The target was a DUF952 domain-containing protein from Streptacidiphilus.

Target sequence: MLFHLTPLDAWLEHPDRPYTTPSLALEGFIHCSADEDQALEVANARFRAARGPLMVLLVDEGVLDPPVRWEEAKDGGTYPHVYGPVNRAAVVGMLEVRRDAEGRWASLAVWS

Starting nanobody, numbered sequentially along the chain: EVQLVESGGGLVQAGGSLRLSCVASGISIENDALAWYRQPPGNERDWVATILLEYAKYADSVKGRFTVSRDNAKNTLYLQMNSLEPEDTATYYCWDSDNKIWGQGTLVTVSS

This is the structural model for those sequences.
Amino acid sequence: MLFHLTPLDAWLEHPDRPYTTPSLALEGFIHCSADEDQALEVANARFRAARGPLMVLLVDEGVLDPPVRWEEAKDGGTYPHVYGPVNRAAVVGMLEVRRDAEGRWASLAVWS
Amino acid sequence: EVQLVESGGGLVQAGGSLRLSCVASGISIENDALAWYRQPPGNERDWVATILLEYAKYADSVKGRFTVSRDNAKNTLYLQMNSLEPEDTATYYCWDSDNKIWGQGTLVTVSS
């Protein structure tokens, strides 16, 4: 199971097309996380000031069309990178990233 | 059988309003990402708006003029179109992203 952070607005655009990110055009891959802890670290590092709902897409690697490469980052962690647009059928769930009282991204909740 | 059926299209003068309906049968749409698209004469199908739960995203060309909504009790998706312009002339389709089902379309013609 791969975890991908996205603003909800980005998920809602052009829902008939595979999901893409700016990083796919600029870097050649979509950034994902291996687990909740990595996802929350990325949320606080890259999405601290985000407005509106911030979501984690749960991506089933077995349904995913593009290849996944596990690559080492400068922090020493290993991160999954998706080398192509995400076919939407591979997204098997969605969690809301929740802030704590101090405004930090602190947990993932079942979105209802 | 799962179906989406649009209605409410017609001829309207520029500056006028129309409300489109999309009735779903054979499925519940309550938790689905639902969208409106339009196909202008001689052009490709363009994304107009998406709704998921209480959240909506609009194409820039229709922001402030169009409102997407739904009535879960009637299993119906709506598009309220205000301040219509001749360039809004198109066949309008509803789309259920979760089930990957198109409606058959309803024609909207906006005269100058």

All structures and binding outcomes here were computed, and none was measured in an experiment.

## Candidate 1: L53I + K57Y

In the nanobody's CDR2 loop, L53 rested against target W111, while K57 touched target D9 and L12 and formed a salt bridge with E13. With both substituted, computed binding dropped sharply, and no reliable binding arrangement emerged. Losing the charge pair may have hurt, though neither substitution was tested alone.

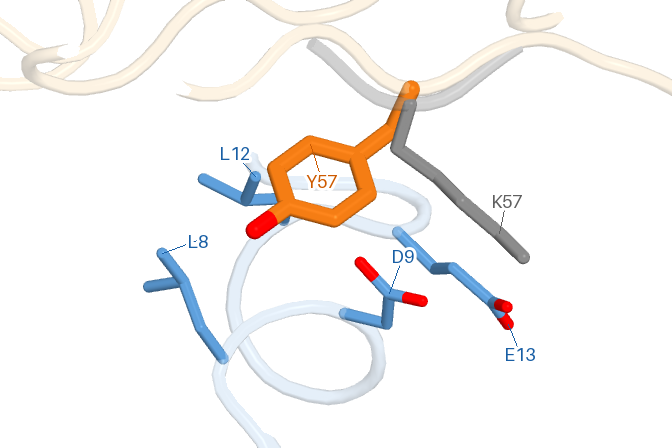
K57Y overlaid on the earlier pose, with the old side chain gray, the new one orange, and target L8, D9, L12 and E13 blue. Throughout, dashed lines are the polar contacts of just the one model drawn; some don't hold up in repeat predictions, and the text doesn't count them.

## Candidate 2: L53Q

This time only L53, the neighbor of target W111, changed. The candidate scored about level with the starting design, which remained the incumbent. Glutamine still lay against W111, suggesting that this contact did not require a purely hydrophobic side chain.

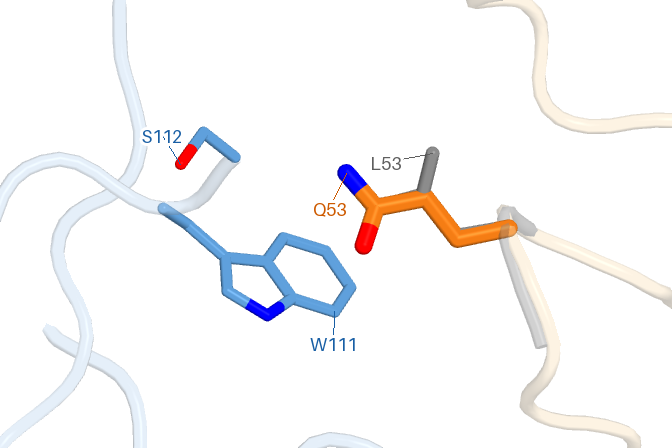
L53Q beside target W111 and S112.

## Candidate 3: A35G + L52I

A35 in CDR1 grazed target P15, and L52 in CDR2 contacted target L12 and W111. The pair was predicted to bind far worse, with no dependable placement on the target. Glycine's flexibility or isoleucine's branching near the backbone could each have disturbed the fit.

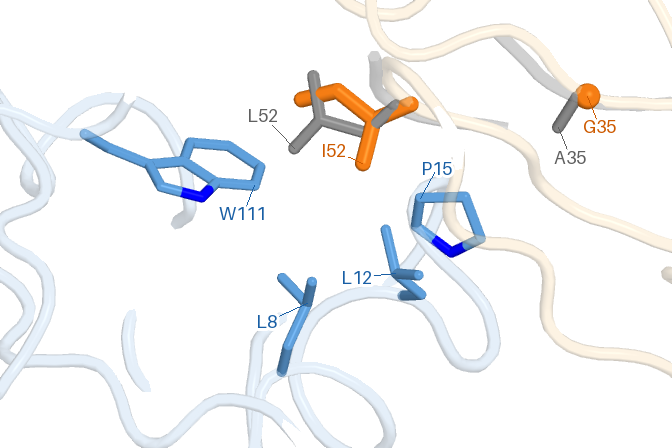
A35G + L52I with target L8, L12, P15 and W111.

## Candidate 4: T50I

T50 in CDR2 sat against target L12 and hydrogen-bonded to its backbone. Isoleucine here scored far below the incumbent and left the complex uncertain. It shares threonine's branched shape but lacks the hydroxyl, so the hydrogen bond probably mattered.

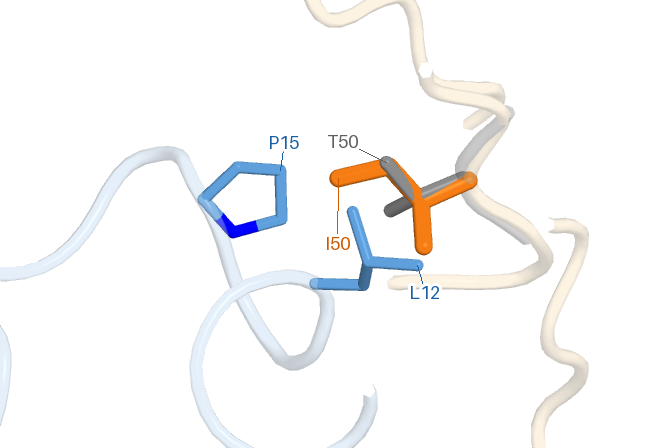
T50I overlaid on the earlier pose near target L12 and P15.

## Candidate 5: K57N + W95Y

K57 reached target D9, L12 and E13, while W95 in CDR3 leaned on target D16. Computed binding went down steeply, and the nanobody found no convincing position. Asparagine cannot form lysine's salt bridge and tyrosine offers a smaller ring, so either could have contributed.

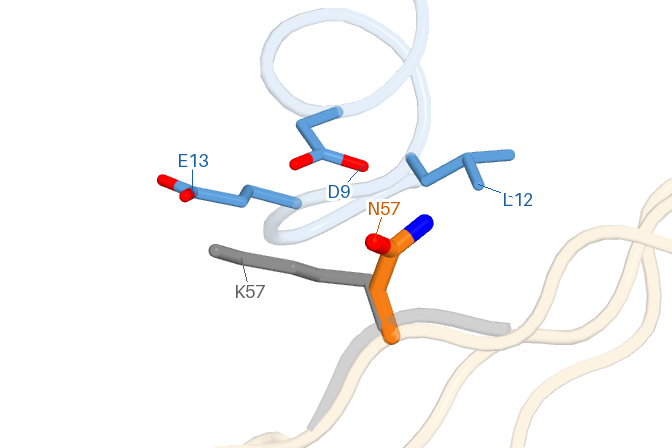
K57N overlaid on the earlier pose beside target D9, L12 and E13.

## Candidate 6: A33M + D98N

Neither A33 in CDR1 nor D98 in CDR3 consistently touched the target. This candidate scored above the incumbent, and both substitutions were carried forward. M33 reached target W11, L12 and P15, while N98 made no lasting contact. Covering that hydrophobic patch is a plausible explanation, although removing aspartate's charge may also have helped.

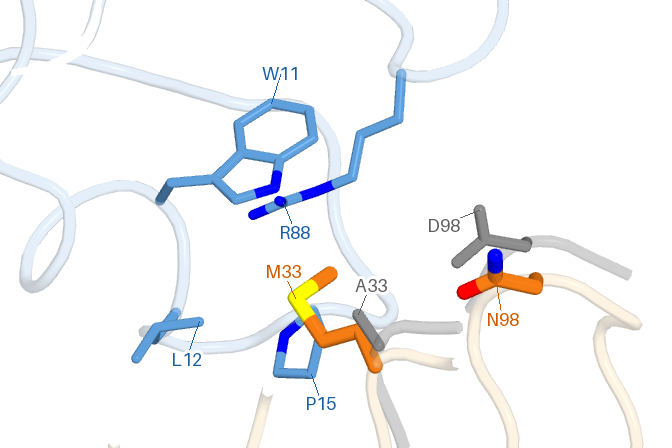
A33M + D98N with target W11, L12, P15 and R88.

## Candidate 7: Y55M

The ring of Y55 in CDR2 lay against target L8, P53 and W111. With methionine, the nanobody was predicted to bind much worse and could not be placed reliably. A flexible chain was probably a poor replacement for a broad, rigid ring.

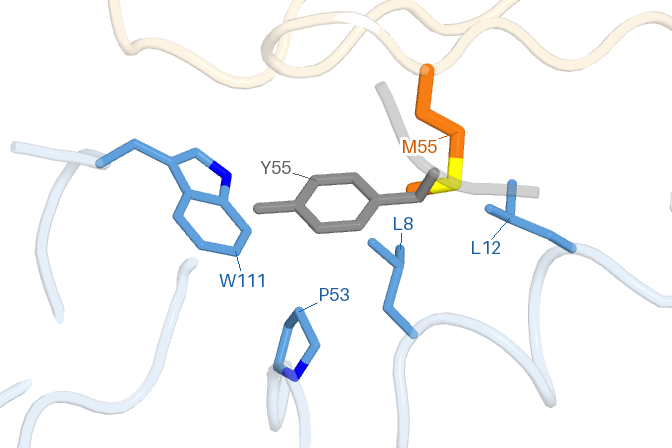
Y55M among target L8, L12, P53 and W111.

## Candidate 8: L52P

Proline replaced L52, which touched target L12 and W111. Computed binding fell a long way, leaving no trustworthy interface. Proline restricts the backbone and removes its amide hydrogen, which may have distorted CDR2.

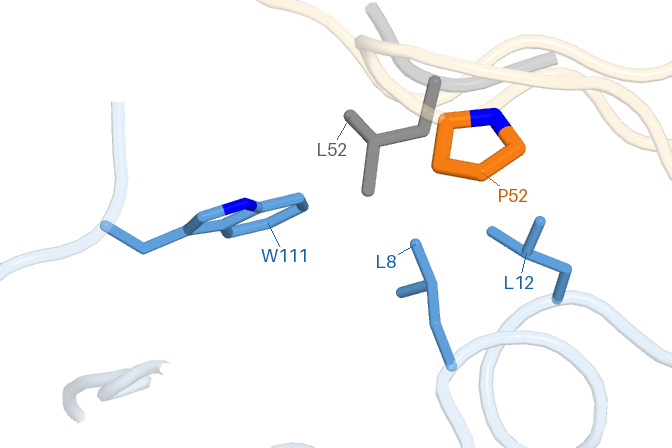
L52P overlaid on the earlier pose near target L8, L12 and W111.

## Candidate 9: T50I

T50I was tried on the incumbent carrying M33 and N98, where T50 still hydrogen-bonded to the backbone of target L12. Again it scored far lower, without a well-defined complex. The added contacts at M33 apparently could not compensate for the missing hydroxyl.

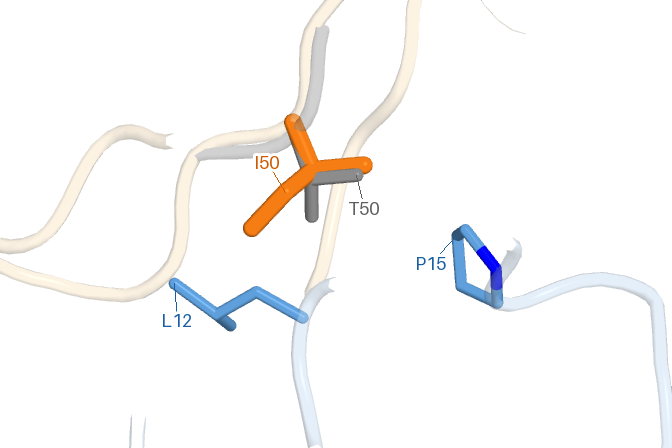
T50I superimposed on the earlier pose beside target L12 and P15.

## Candidate 10: A35I

A35, by now resting against target P15, became a bulkier isoleucine. The candidate scored far below the incumbent. I35 still touched P15, but framework residue Y37 lost a hydrogen bond to target D16, and binder K57 lost its contact with target D9 and its salt bridge to E13. The extra bulk likely pushed the surfaces out of register.

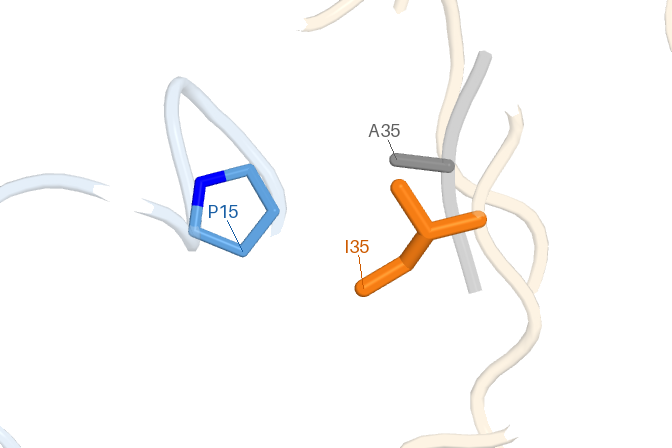
A35I next to target P15.

## Candidate 11: L52H

Histidine took the place of L52, beside target L12 and W111. Computed binding went up, making this the new incumbent. H52 lay against target W11 and hydrogen-bonded to it, an interaction unavailable to leucine's side chain and a likely source of the gain.

Elsewhere, binder M33, T50 and L53 gained contacts with target R88, P15 and M94, respectively. Framework W47 lost touch with target E13 and H14, as did binder Y55 with target P53.

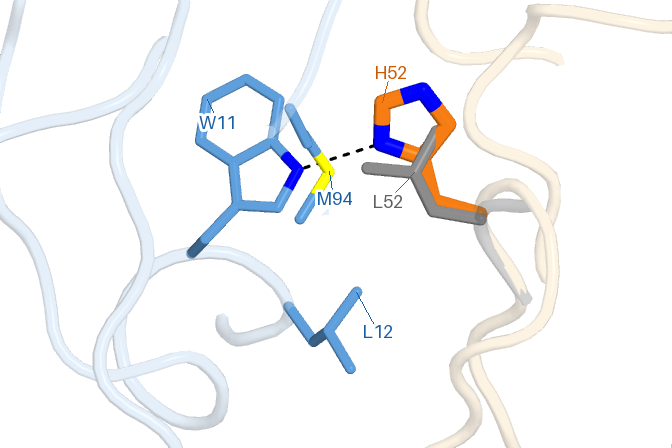
L52H with target W11, L12 and M94, the old binder overlaid on the new pose.

## Candidate 12: W95Y + S97M

Both CDR3 residues hydrogen-bonded to the backbone of target P15. W95 also touched target P15 and D16, and S97 touched target R88. The substituted nanobody was predicted to bind far worse.

Y95 kept the D16 contact and M97 met P15 and R88, but both backbone hydrogen bonds disappeared, as did the bond from binder H52 to target W11. New contacts at binder W47 and H52 apparently could not offset those losses.

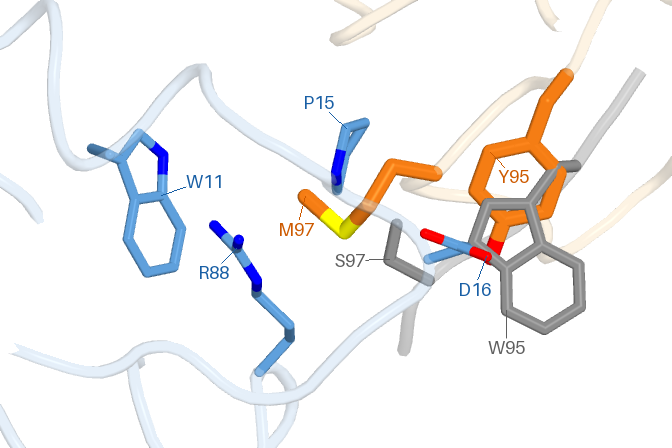
W95Y + S97M with target W11, P15, D16 and R88.

## Candidate 13: T50K

T50 now touched target P15 as well as L12, keeping its hydrogen bond to the L12 backbone. Lysine sent computed binding sharply down, and no credible arrangement remained. A long, charged chain probably could not fit where the short threonine had bonded.

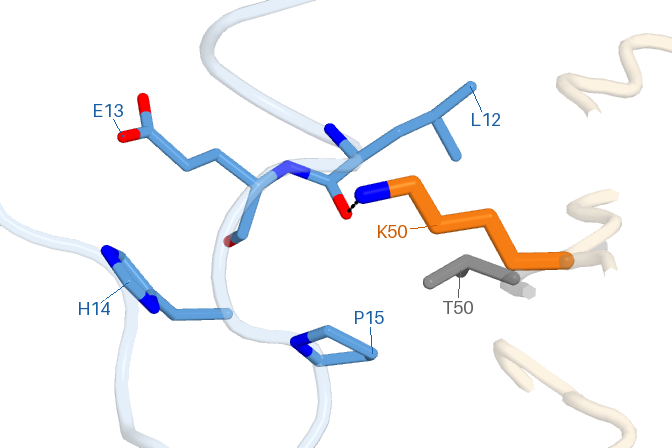
T50K beside target L12, E13, H14 and P15.

## Candidate 14: Y55F + K57N

Y55 contacted target L8, M55, M94 and W111, while K57 lay along target D9, L12 and E13. This pair scored far below the incumbent.

The nanobody shifted: F55 met target L8, P53 and W111, and N57 touched target L12 and hydrogen-bonded to the D9 backbone. Binder A35 and Y37 lost target P15, and binder M33 lost target R88. That wider disruption may explain the drop, but it cannot be assigned to either substitution.

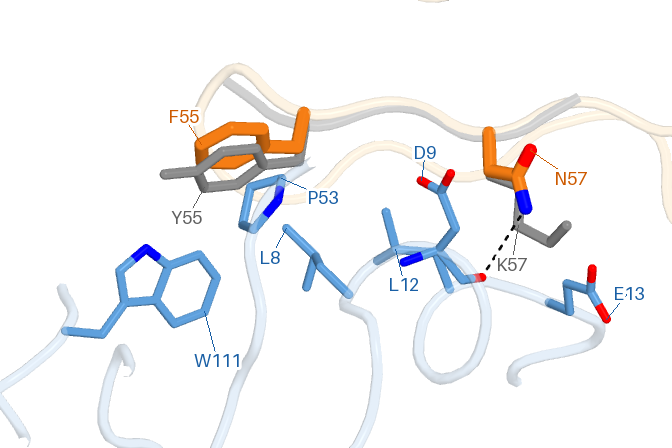
Y55F + K57N with target L8, D9, L12, E13, P53 and W111, the old binder overlaid on the new pose.

## Candidate 15: M33I

M33 spanned target W11, L12, P15 and R88. Predicted binding was much worse with isoleucine, and the nanobody's position became uncertain. Both residues are hydrophobic, so methionine's reach and flexibility probably made the difference.

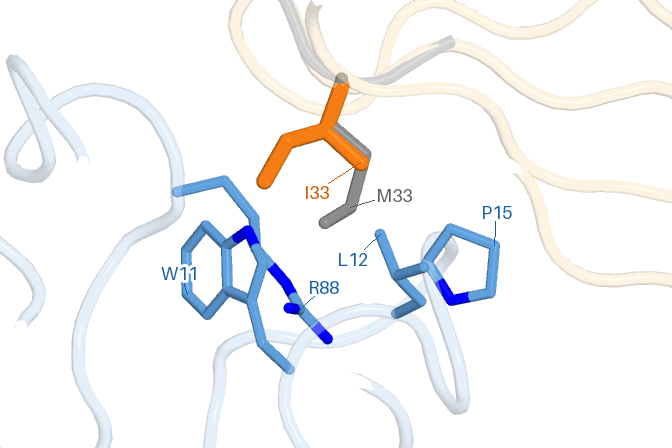
M33I overlaid on the earlier pose near target W11, L12, P15 and R88.

## Candidate 16: K57P + S97G

K57 contacted target D9, L12 and E13, while S97 bonded to the target's P15 backbone and touched R88. Computed binding plunged, with no reliable complex to inspect. Both substitutions removed contacting side chains and altered backbone flexibility, so either could have been responsible.

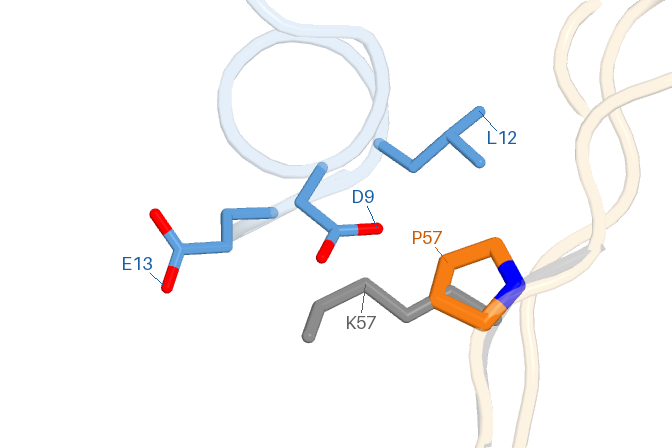
K57P overlaid on the earlier pose beside target D9, L12 and E13.

## Candidate 17: M33A + S97D + N98L

M33 covered target W11, L12, P15 and R88, S97 engaged the last two, and N98 now touched target A89. The triple substitution scored far below the incumbent and produced no convincing placement. Trimming methionine probably sacrificed hydrophobic contact, though the three effects could not be separated.

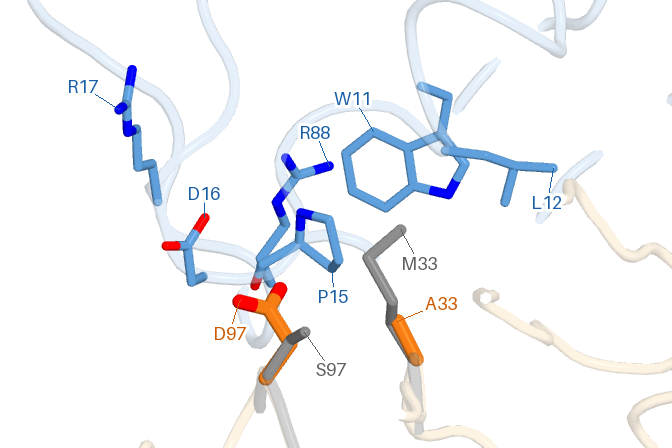
M33A + S97D overlaid on the earlier pose near target W11, L12, P15, D16, R17 and R88.

## Candidate 18: S28T + E54Q + N99H

S28, E54 and N99, one in each CDR, had no consistent target contacts. The candidate was predicted to bind better and became the incumbent. Q54 settled against target W111 and binder Y55 gained a hydrogen bond to target E96, while T28 and H99 made no steady contact. Removing a negative charge may have eased the approach to E96, but no substitution was tested separately.

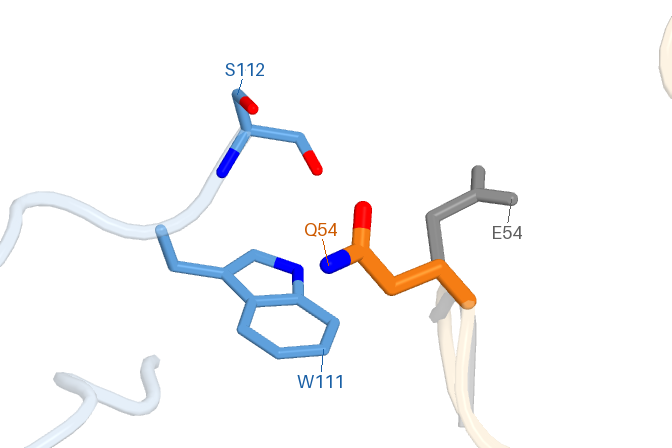
E54Q beside target W111 and S112.

## Candidate 19: S97D

Aspartate replaced S97, which hydrogen-bonded to the target's P15 backbone and touched R88. Computed binding went far down, and the complex was poorly defined. Despite the nearby positive arginine, aspartate probably suffered because it cannot donate a hydrogen bond as serine's hydroxyl can.

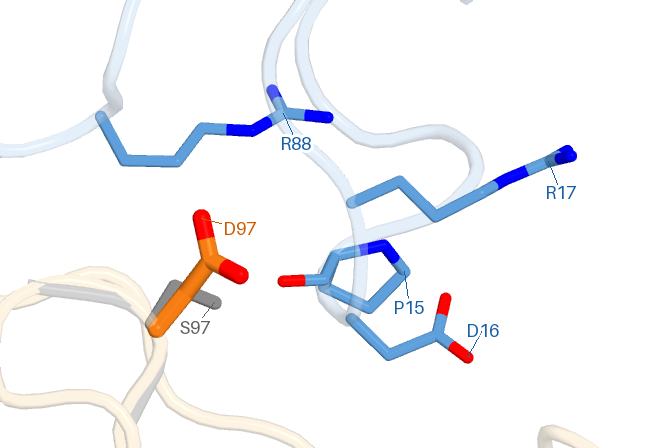
S97D overlaid on the earlier pose near target P15, D16, R17 and R88.

## What the predictions favored

Candidate 18 was the best overall, carrying S28T + A33M + L52H + E54Q + D98N + N99H. It was predicted to bind far better than the start, with a confidently modeled interface.

Final sequence: EVQLVESGGGLVQAGGSLRLSCVASGITIENDMLAWYRQPPGNERDWVATIHLQYAKYADSVKGRFTVSRDNAKNTLYLQMNSLEPEDTATYYCWDSNHKIWGQGTLVTVSS

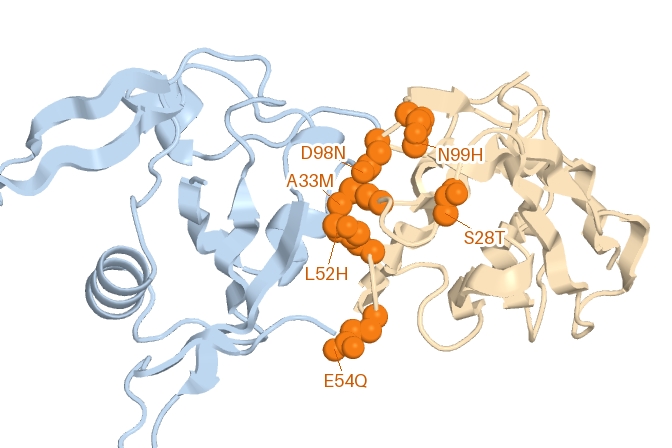
The final complex, with the target pale blue, the binder pale orange and side chains changed from the start as orange spheres.

The predictions favored a binder that covered the target's W11, L12 and P15 while hydrogen-bonding to the nearby backbone. On the nanobody, that meant a long, flexible methionine at 33, a small alanine at 35 and a hydrogen-bonding histidine at 52. Binder T50, W95 and S97 supplied bonds to the target backbone, as did Y37, which was never varied.

Alongside them, binder Y55 offered an aromatic ring to target L8, M55, M94 and W111, plus a hydrogen bond to E96. Binder position 53 tolerated glutamine, and the best design had a neutral glutamine at 54. Lysine remained the safest choice at 57, although it was only ever replaced together with another residue.

The predictions argued against giving up the hydroxyls at binder positions 50 and 97, adding bulk at 35, shortening methionine 33, removing the ring at 55 or putting proline at 52.